# Antibody Fv design against an HD domain-containing protein

The target was an HD domain-containing protein from Paenibacillus.

Target sequence: MGIHTYFQSLTDLERIIRCPGKFRQLREGKDDSVEGKILEVADKLDQIYEAFTELQLGNTEKEFVVMYRNALIKIKGIKLHCVDYFLQHILPDIVNEGSRSPIDIEKITNEALAS

Starting Fv, with VH and VL each numbered sequentially: VH: QVQLVQSGAEVKKPGSSVKVSCKASGYTLKYYALHWVRQAPGQGLEWIGYIYALIDREEYNQKFKDKATITADESTNTAYMELSSLRSEDTAVYYCARVKGALAYWGQGTLVTVSS VL: DIQMTQSPSTLSASVGDRVTITCSASSSVFNVHWYQQKPGKAPKLLIYTTSKLYSGVPARFSGSGSGTEFTLTISSLQPDDFATYYCHQVFYYPTTFGQGTKVEVK

Co-folded model of the target and the binder:
């Protein structure tokens, strides 16, 4: 079971889709509101998923390593319960799957989380 | 190889404090969240809180926010939980446990007995 | 707070029986984890993410469910399986355990 399937079932993704704010507020994503932070989380989770998929397939292009790393750095700074859930209960499974990749995803992950 | 070894049983008087240690071996403690869970005699499991030192995150069950303080020492690979203002209802076995998806690795437990 | 209610609280069974334990959440949760505990010992992870068998756990253990209703099943009870079982939700804080189900010798 991959990260994509798990994210699609998360209540937090449903909350993001159903944000009560106007479209302009959602599109800007700049404010410190819970809704704005949830949108940023969804965006970063999408980036992690895309980059992880490429890295797991053995794509060594530095843009995917950078995308993966930067998305992790960004998401760890967001103080929301859905991020805590991801970091504790989803990310370890992602890293374990990545242990079969020719790229050391565990090392990249730990370095990103440590920055 | 992953092992969590906790400090020994404590007998304390009401009003005092206790600090329970949880030494990790077989992994670097800061890379995974470490939780504390308690179990009063004959009772079920109750979550206290966690620390995830790598990312400077922690959360407490609101019930224990003014009771428990969770810390970690990277240099000794050891987590600590301090319980303050002890009362008889704080008598329990206290466990540390490491997350790997779920609470996969548990310490052996530390019995804290609070009696006059 | 999410209340996790296990049923039954105590279950008497014989070796070879099929055992089913239910865990009901007061609001929808994504997953539960299941733990086994024997007297004087720390809990032991059995099933994580509702249905995934943890490493080293016998295949007679299985889990299922979604939303508010989850089950742990032991297909053919063995002597080593007499213990107390807990479900656990970790999506909402505080994370909460069920009150436990003791499986004992009939």
């Amino acid at each position: 079971m991959g990260i994509h399937t798990y994210f699609q079932s998360l209540t937090d993704l449903e909350r993001i889709i159903r944000c009560p704010g106007k479209f302009r507020q959602l599109r800007e994503g700049k404010d410190d509101s819970v809704e704005g932070k949830i949108l940023e989380v969804a965006d970063k989770l999408d980036q992690i998923y895309e980059a992880f998929t490429e890295l797991q397939l053995g794509n060594t292009e530095k843009e995917f390593v950078v995308m993966y790393r930067n998305a992790l750095i960004k998401i760890k700074g967001i103080k929301l319960h859905c991020v805590d859930y991801f970091l504790q209960h989803i990310l370890p499974d992602i890293v374990n799957e990545g242990s079969r990749s020719p790229i050391d995803i565990e090392k990249i992950t730990n370095e990103a989380l440590a920055s | 190889q992953v092992q969590l070894v906790q400090s020994g049983a404590e007998v304390k008087k009401p009003g005092s404090s206790v600090k329970v240690s949880c030494k990790a071996s077989g992994y670097t403690l800061k890379y995974y969240a470490l939780h504390w869970v308690r179990q009063a005699p004959g009772q079920g499991l109750e979550w206290i809180g966690y620390i995830y030192a790598l990312i400077d995150r922690e959360e407490y069950n609101q019930k224990f926010k003014d009771k428990a303080t969770i810390t970690a020492d990277e240099s000794t690979n050891t987590a600590y939980m301090e319980l303050s203002s002890l009362r008889s209802e704080d008598t329990a076995v206290y466990y540390c446990a490491r997350v790997k998806g779920a609470l996969a690795y548990w310490g052996q437990g530390t019995l804290v007995t609070v009696s006059s | 707070d999410i209340q996790m209610t296990q049923s039954p609280s105590t279950l008497s069974a014989s070796v070879g029986d099929r055992v089913t334990i239910t865990c009901s959440a007061s609001s929808s949760v994504f997953n539960v984890h299941w733990y086994q505990q024997k007297p004087g010992k720390a809990p032991k992870l059995l099933i994580y993410t509702t249905s995934k068998l943890y490493s080293g756990v016998p295949a007679r253990f299985s889990g299922s469910g979604s939303g508010t209703e989850f089950t742990l099943t032991i297909s053919s009870l063995q002597p080593d399986d007499f213990a107390t079982y807990y479900c656990h939700q970790v999506f909402y804080y505080p994370t909460t355990f069920g009150q436990g189900t003791k499986v004992e010798v009939k």

All structures and effects on binding described here came from computational prediction rather than from laboratory measurement.

1. The first candidate had leucine in place of VH Tyr52, which lay against target Leu87, and isoleucine in place of VL Thr49, which had no steady target contact. The model suggested that the pair left affinity far lower than before, and the starting design remained the template. The complex could not be placed reliably. Leucine may have covered Leu87 less well than the aromatic ring, but the changes were not tested separately.

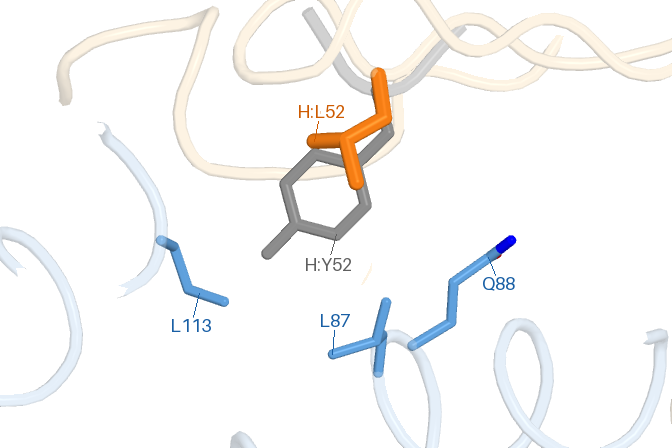
Leucine in place of VH Tyr52, overlaid on the earlier pose near target Leu87, Gln88 and Leu113, with the old side chain gray, the new one orange and target residues blue. These views use one predicted model apiece and draw its polar contacts as dashes; the text follows the consensus of the predictions, so the two can differ.

2. Asparagine went in place of VH Tyr31, which rested on target Asn110, and proline in place of VH Ala53, which made no consistent contact. Carrying both, the modelled complex appeared more stable, and this candidate became the template. Asn31 only grazed Asn110, Pro53 gained no steady contact, and VH Tyr52 lost its packing on target Leu87. The contacts did not explain the gain, though proline may have stiffened CDR-H2.

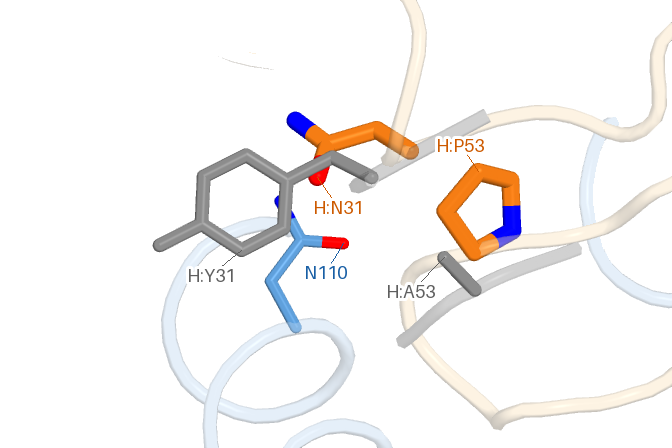
Asparagine in place of VH Tyr31 and proline in place of VH Ala53, with target Asn110.

3. This candidate had serine in place of VL Lys52 and lysine in place of VL Tyr93. Lys52 had touched target Thr5 and hydrogen-bonded to Ser9, while Tyr93 had packed against target His81 and Asp84 and hydrogen-bonded to Gln88. The changes appeared to impair predicted binding severely and were dropped. No dependable pose emerged. Serine lacks lysine's reach and lysine lacks tyrosine's ring, so either could have been responsible.

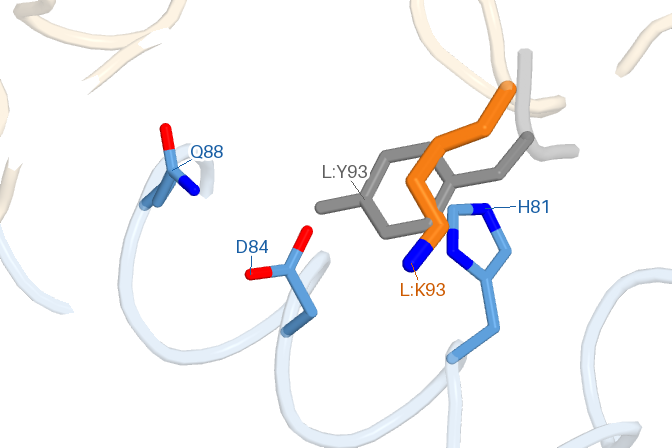
Lysine in place of VL Tyr93, with target His81, Asp84 and Gln88.

4. Arginine was put in place of VH Leu54, which sat on target Leu113 and Ala114, and valine in place of VL Tyr93, the partner of target His81, Asp84 and Gln88. In silico, the combination lowered affinity sharply, so the template stayed. The binding position was uncertain. Arginine probably suited the nonpolar patch poorly, and valine could not supply tyrosine's hydrogen bond.

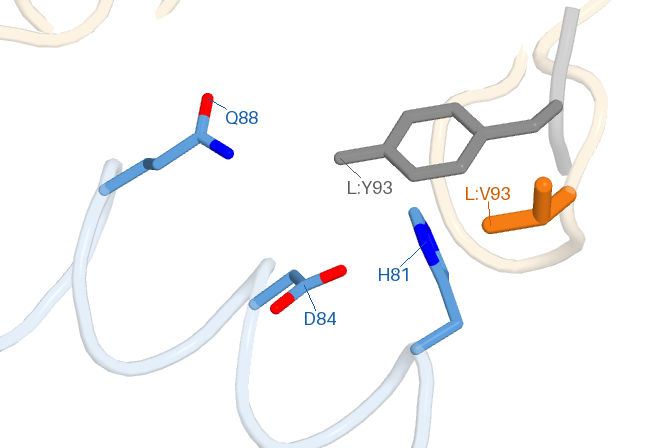
Valine in place of VL Tyr93, beside target His81, Asp84 and Gln88.

5. Serine went in place of VH Leu54, again opposite target Leu113 and Ala114, and asparagine in place of VL Phe91. Phe91 had packed on target Leu13, Phe23 and Tyr85, with a backbone hydrogen bond to His81. The model suggested lower affinity than before, and neither change was kept. It found no convincing pose. Both changes traded a hydrophobic side chain for a small polar one, which likely left nonpolar target surface uncovered.

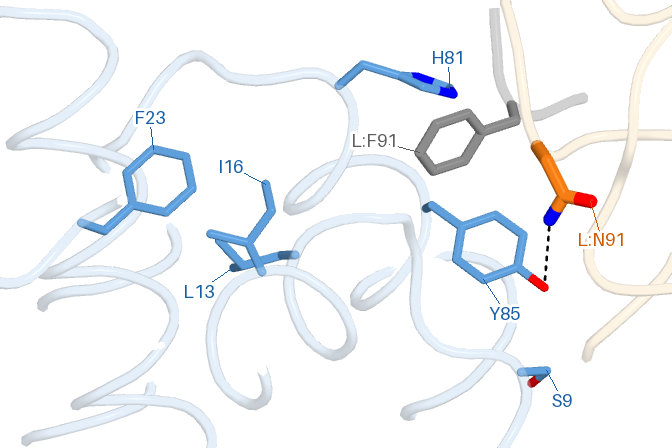
Asparagine in place of VL Phe91, with target Leu13, Phe23, His81 and Tyr85 among the residues drawn.

6. Lysine in place of VL Tyr93 was tried alone, at the contact with target His81, Asp84 and Gln88. Carrying it, the predicted complex appeared far less stable than the template, which was retained. The pose was again unresolved. This change was therefore enough to account for candidate 3. A possible salt bridge to Asp84 apparently could not replace a flat ring with a hydroxyl at its tip.

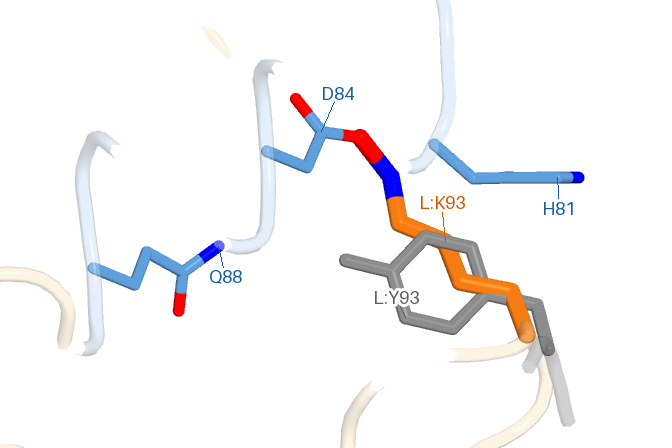
Lysine as the single change in place of VL Tyr93, near target His81, Asp84 and Gln88.

7. The next candidate had aspartate in place of VH Tyr52, which by then only brushed target Leu87, Gln88 and Leu113, and asparagine in place of VL Tyr92, which lay on target Phe23. The pair appeared to impair modelled binding greatly and was discarded. No trustworthy arrangement was found. Removing two rings from largely nonpolar surroundings was a plausible cause, with each one's share unknown.

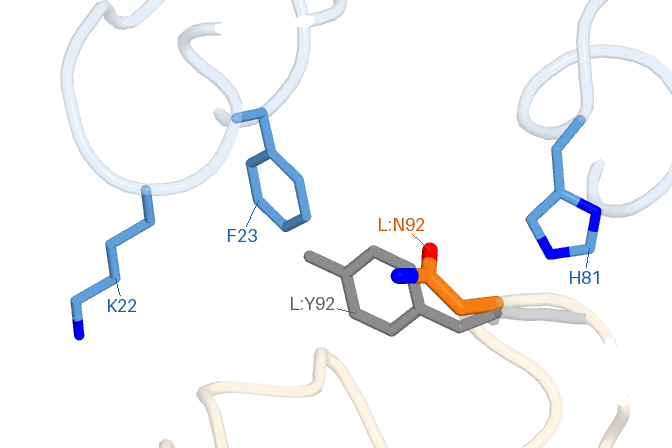
Asparagine in place of VL Tyr92, overlaid on the earlier pose near target Lys22, Phe23 and His81.

8. Isoleucine went in place of VH Val99, which packed on target Gln88 and His89, and leucine in place of VL Tyr93, at target His81, Asp84 and Gln88. In silico, affinity fell steeply, and the template was unchanged. The model could not settle on a pose. Like lysine and valine, leucine lacks both the ring and the hydroxyl, so hydrophobicity alone seemed insufficient at VL position 93, although Ile99 may also have crowded the interface.

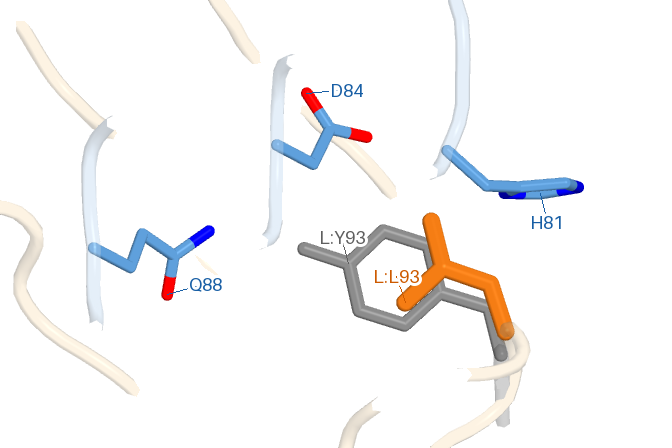
Leucine in place of VL Tyr93, with target His81, Asp84 and Gln88.

9. Leucine was put in place of VH His35, which hydrogen-bonded to target Gln88, and glutamine in place of VH Gly101, whose backbone hydrogen-bonded to target His89. The model suggested that these left affinity lower, and they were not carried forward. The pose was unreliable. Leucine could not keep the bond to Gln88, and glutamine may have been too large for the glycine's position.

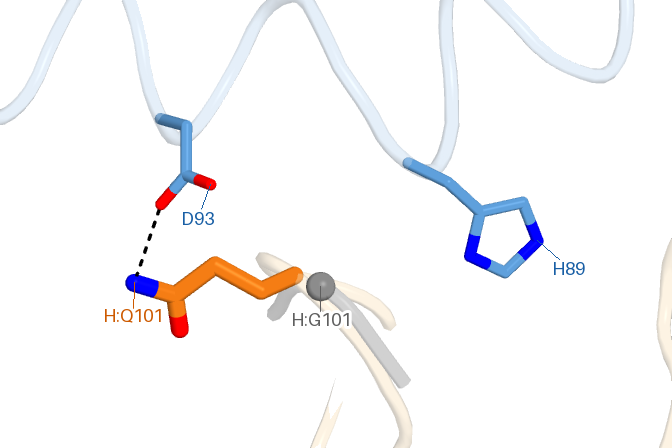
Glutamine in place of VH Gly101, near target His89 and Asp93.

10. This candidate had valine in place of VH Ile55, which touched target Leu113, and proline in place of VL Asn31, which hydrogen-bonded to target Tyr85. Carrying both, the computed complex appeared more stable, and it became the template. Val55 packed on target Leu87 and Leu113, and Pro31 on target Ile16 and Tyr85. VH Tyr32 reached target Pro92, and VH Tyr52 regained Leu87, adding a hydrogen bond to its backbone. Packing was lost between VH Val99 and target Gln88, VL Phe30 and target Leu13, and VL Val90 and target His89. Compact nonpolar residues may have seated the Fv better, but neither change could be credited alone.

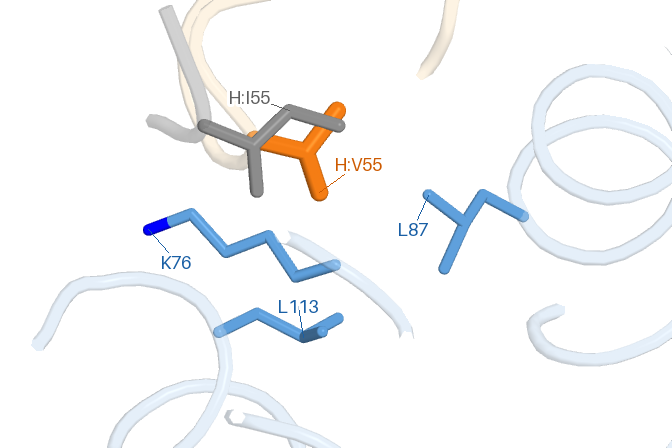
Valine in place of VH Ile55, with target Lys76, Leu87 and Leu113.

11. Tyrosine went in place of VL Phe91, which now packed on target Ile16 and kept its backbone hydrogen bond to His81. The change appeared to have essentially no effect on predicted binding and was not adopted. Tyr91 preserved both contacts and also touched target Cys19 and Lys22. The ring probably did the useful work, since the added hydroxyl formed no hydrogen bond to the target.

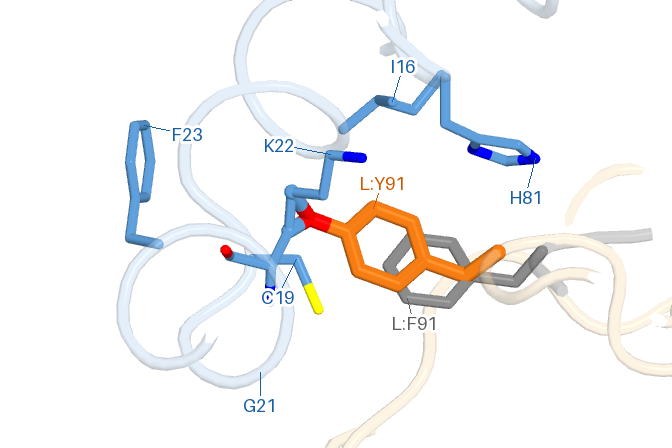
Tyrosine in place of VL Phe91, with target Ile16, Cys19, Lys22 and His81 among the residues drawn.

12. Arginine was put in place of VL Lys52, which in this template lay against target Gln8 and formed a salt bridge with Asp12. In silico, affinity stayed about level, and lysine was retained. Arg52 kept both interactions and added a hydrogen bond to the backbone of Gln8. Either long, positive side chain seemed able to satisfy Asp12.

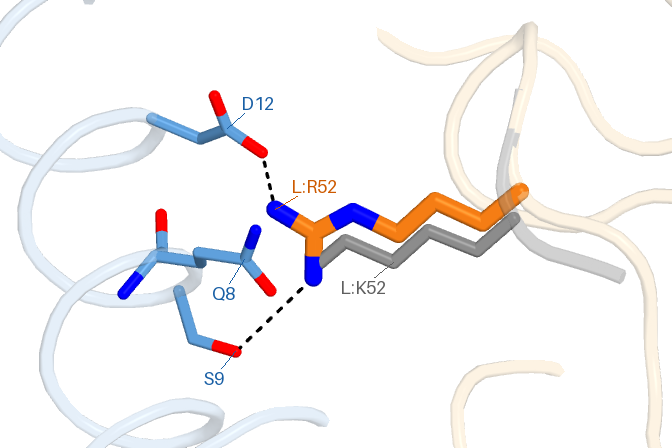
Arginine in place of VL Lys52, with target Gln8, Ser9 and Asp12.

13. Serine went in place of VH Gly101, the backbone partner of target His89. The model suggested that this left affinity lower than before, so the template stood. Ser101 kept the backbone bond and added a hydrogen bond to target Asp93, but VL Val90 lost its backbone bond to target His81. Even a small side chain may have strained CDR-H3 or shifted the Fv, which would also fit the glutamine in candidate 9.

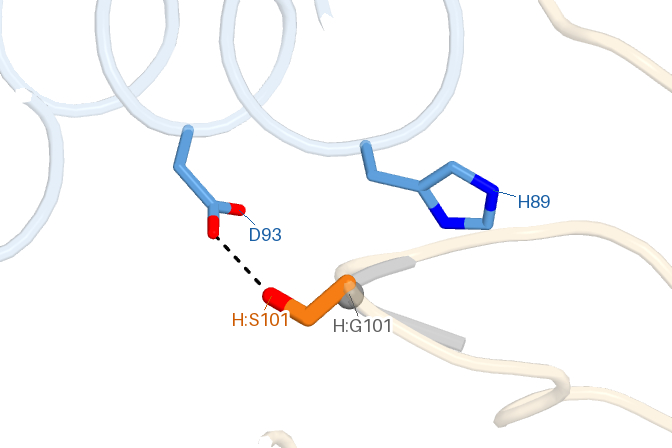
Serine in place of VH Gly101, near target His89 and Asp93.

14. Proline was put in place of VL Val90, which packed on target Tyr85 and made a backbone hydrogen bond to His81. Carrying it, the predicted complex appeared more stable, and this became the template. Pro90 still lay on Tyr85, and VL Phe91 gained packing on target His81, Cys82 and Tyr85. Both residues lost their backbone bonds to His81, while VH Glu59 was no longer close to the like charge of target Asp84. Proline probably held CDR-L3 in a shape whose better packing outweighed the lost bonds.

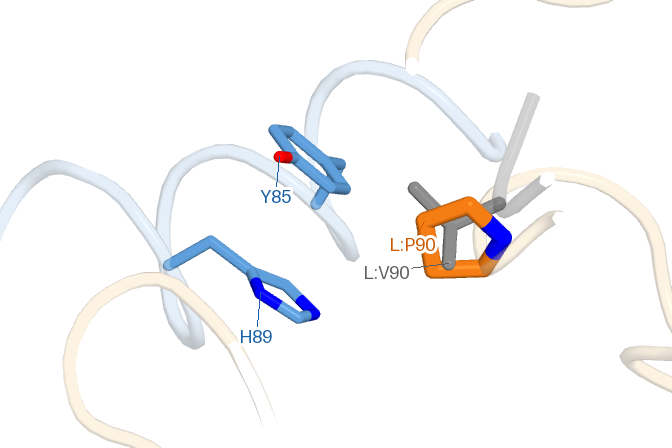
Proline in place of VL Val90, with target Tyr85 and His89.

15. This candidate had arginine in place of VH Tyr52 and glutamine in place of VH Val55. Tyr52 had packed on target Leu87 and Gln88 and hydrogen-bonded to the Leu87 backbone, and Val55 had touched target Leu113. The pair appeared to impair predicted binding heavily and was set aside. No credible pose resulted. As with leucine and aspartate at VH position 52, losing the ring may have mattered, though a second change was present each time.

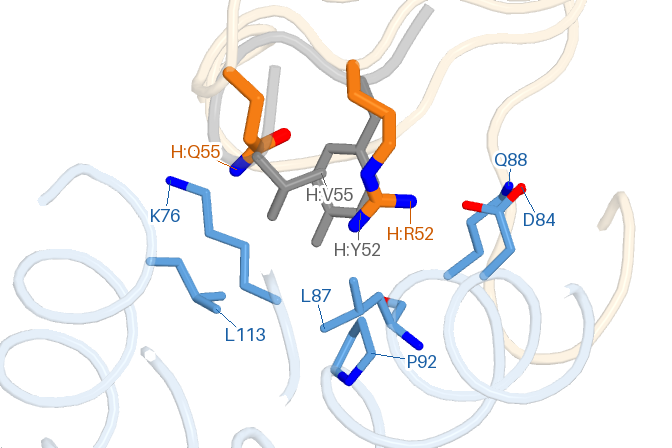
Arginine in place of VH Tyr52 and glutamine in place of VH Val55, overlaid on the earlier pose near target Leu87, Gln88 and Leu113.

16. Tyrosine went in place of VH Leu54, which covered target Asn110, Leu113 and Ala114, and glutamine in place of VH Val55, next to Leu113. In silico, the changes lowered affinity greatly, and the template was kept. Tyr54 hydrogen-bonded to the backbone of Asn110 but lost leucine's packing, while Gln55 lay on target Leu87 and Leu113. VH Tyr52 lost its bond to the Leu87 backbone, and VH Glu59 again approached target Asp84. VL Phe30 moved from target Arg15 to Leu13, and VL Ser27 gained a hydrogen bond to target Gln25. Larger, more polar residues probably fitted the hydrophobic patch poorly and shifted the Fv.

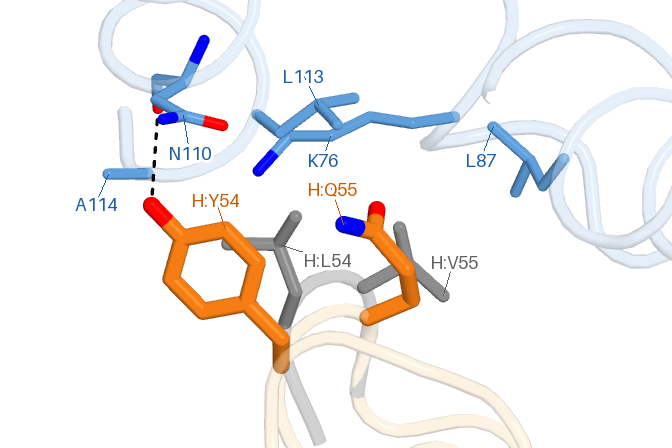
Tyrosine in place of VH Leu54 and glutamine in place of VH Val55, with target Leu87, Asn110, Leu113 and Ala114.

The best design overall was candidate 14, which carried VH Asn31, Pro53 and Val55 and VL Pro31 and Pro90. It was predicted to bind far better than the starting Fv, with a confidently modelled interface.

Final sequence: VH: QVQLVQSGAEVKKPGSSVKVSCKASGYTLKNYALHWVRQAPGQGLEWIGYIYPLVDREEYNQKFKDKATITADESTNTAYMELSSLRSEDTAVYYCARVKGALAYWGQGTLVTVSS VL: DIQMTQSPSTLSASVGDRVTITCSASSSVFPVHWYQQKPGKAPKLLIYTTSKLYSGVPARFSGSGSGTEFTLTISSLQPDDFATYYCHQPFYYPTTFGQGTKVEVK

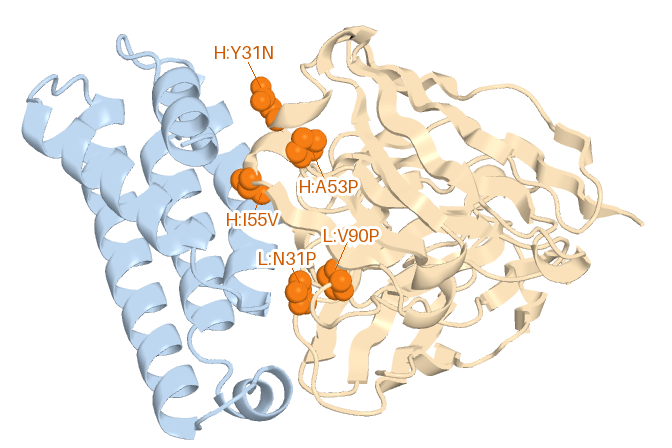
The whole final complex, with the target pale blue, the Fv pale orange and side chains that differ from the start as orange spheres.

The predictions favored an interface centered on the target's helical stretch from His81 to His89. Target Gln88 took hydrogen bonds from VH His35, VH Tyr50 and VL Tyr93, and target Asp84 bonded to both tyrosines and formed a salt bridge with VH Arg57. The clearest preference was for tyrosine at VL 93, where lysine alone was very costly. Glycine was favored at VH 101, opposite target His89. Tyrosine at VH 52, against target Leu87, also seemed worth keeping, on evidence from paired changes only.

Around that center, the predictions favored compact nonpolar residues: VH Leu54 and Val55 at target Leu113, and prolines at VL 31 and 90 against target Tyr85, although only Pro90 was tested alone. VL 91 accepted either phenylalanine or tyrosine near target Ile16, and VL 52 either lysine or arginine at target Asp12. The changes to avoid were removing interface rings, placing polar or charged residues on the hydrophobic patches, and adding a side chain at VH 101. An extra hydrogen bond did not by itself bring a predicted gain.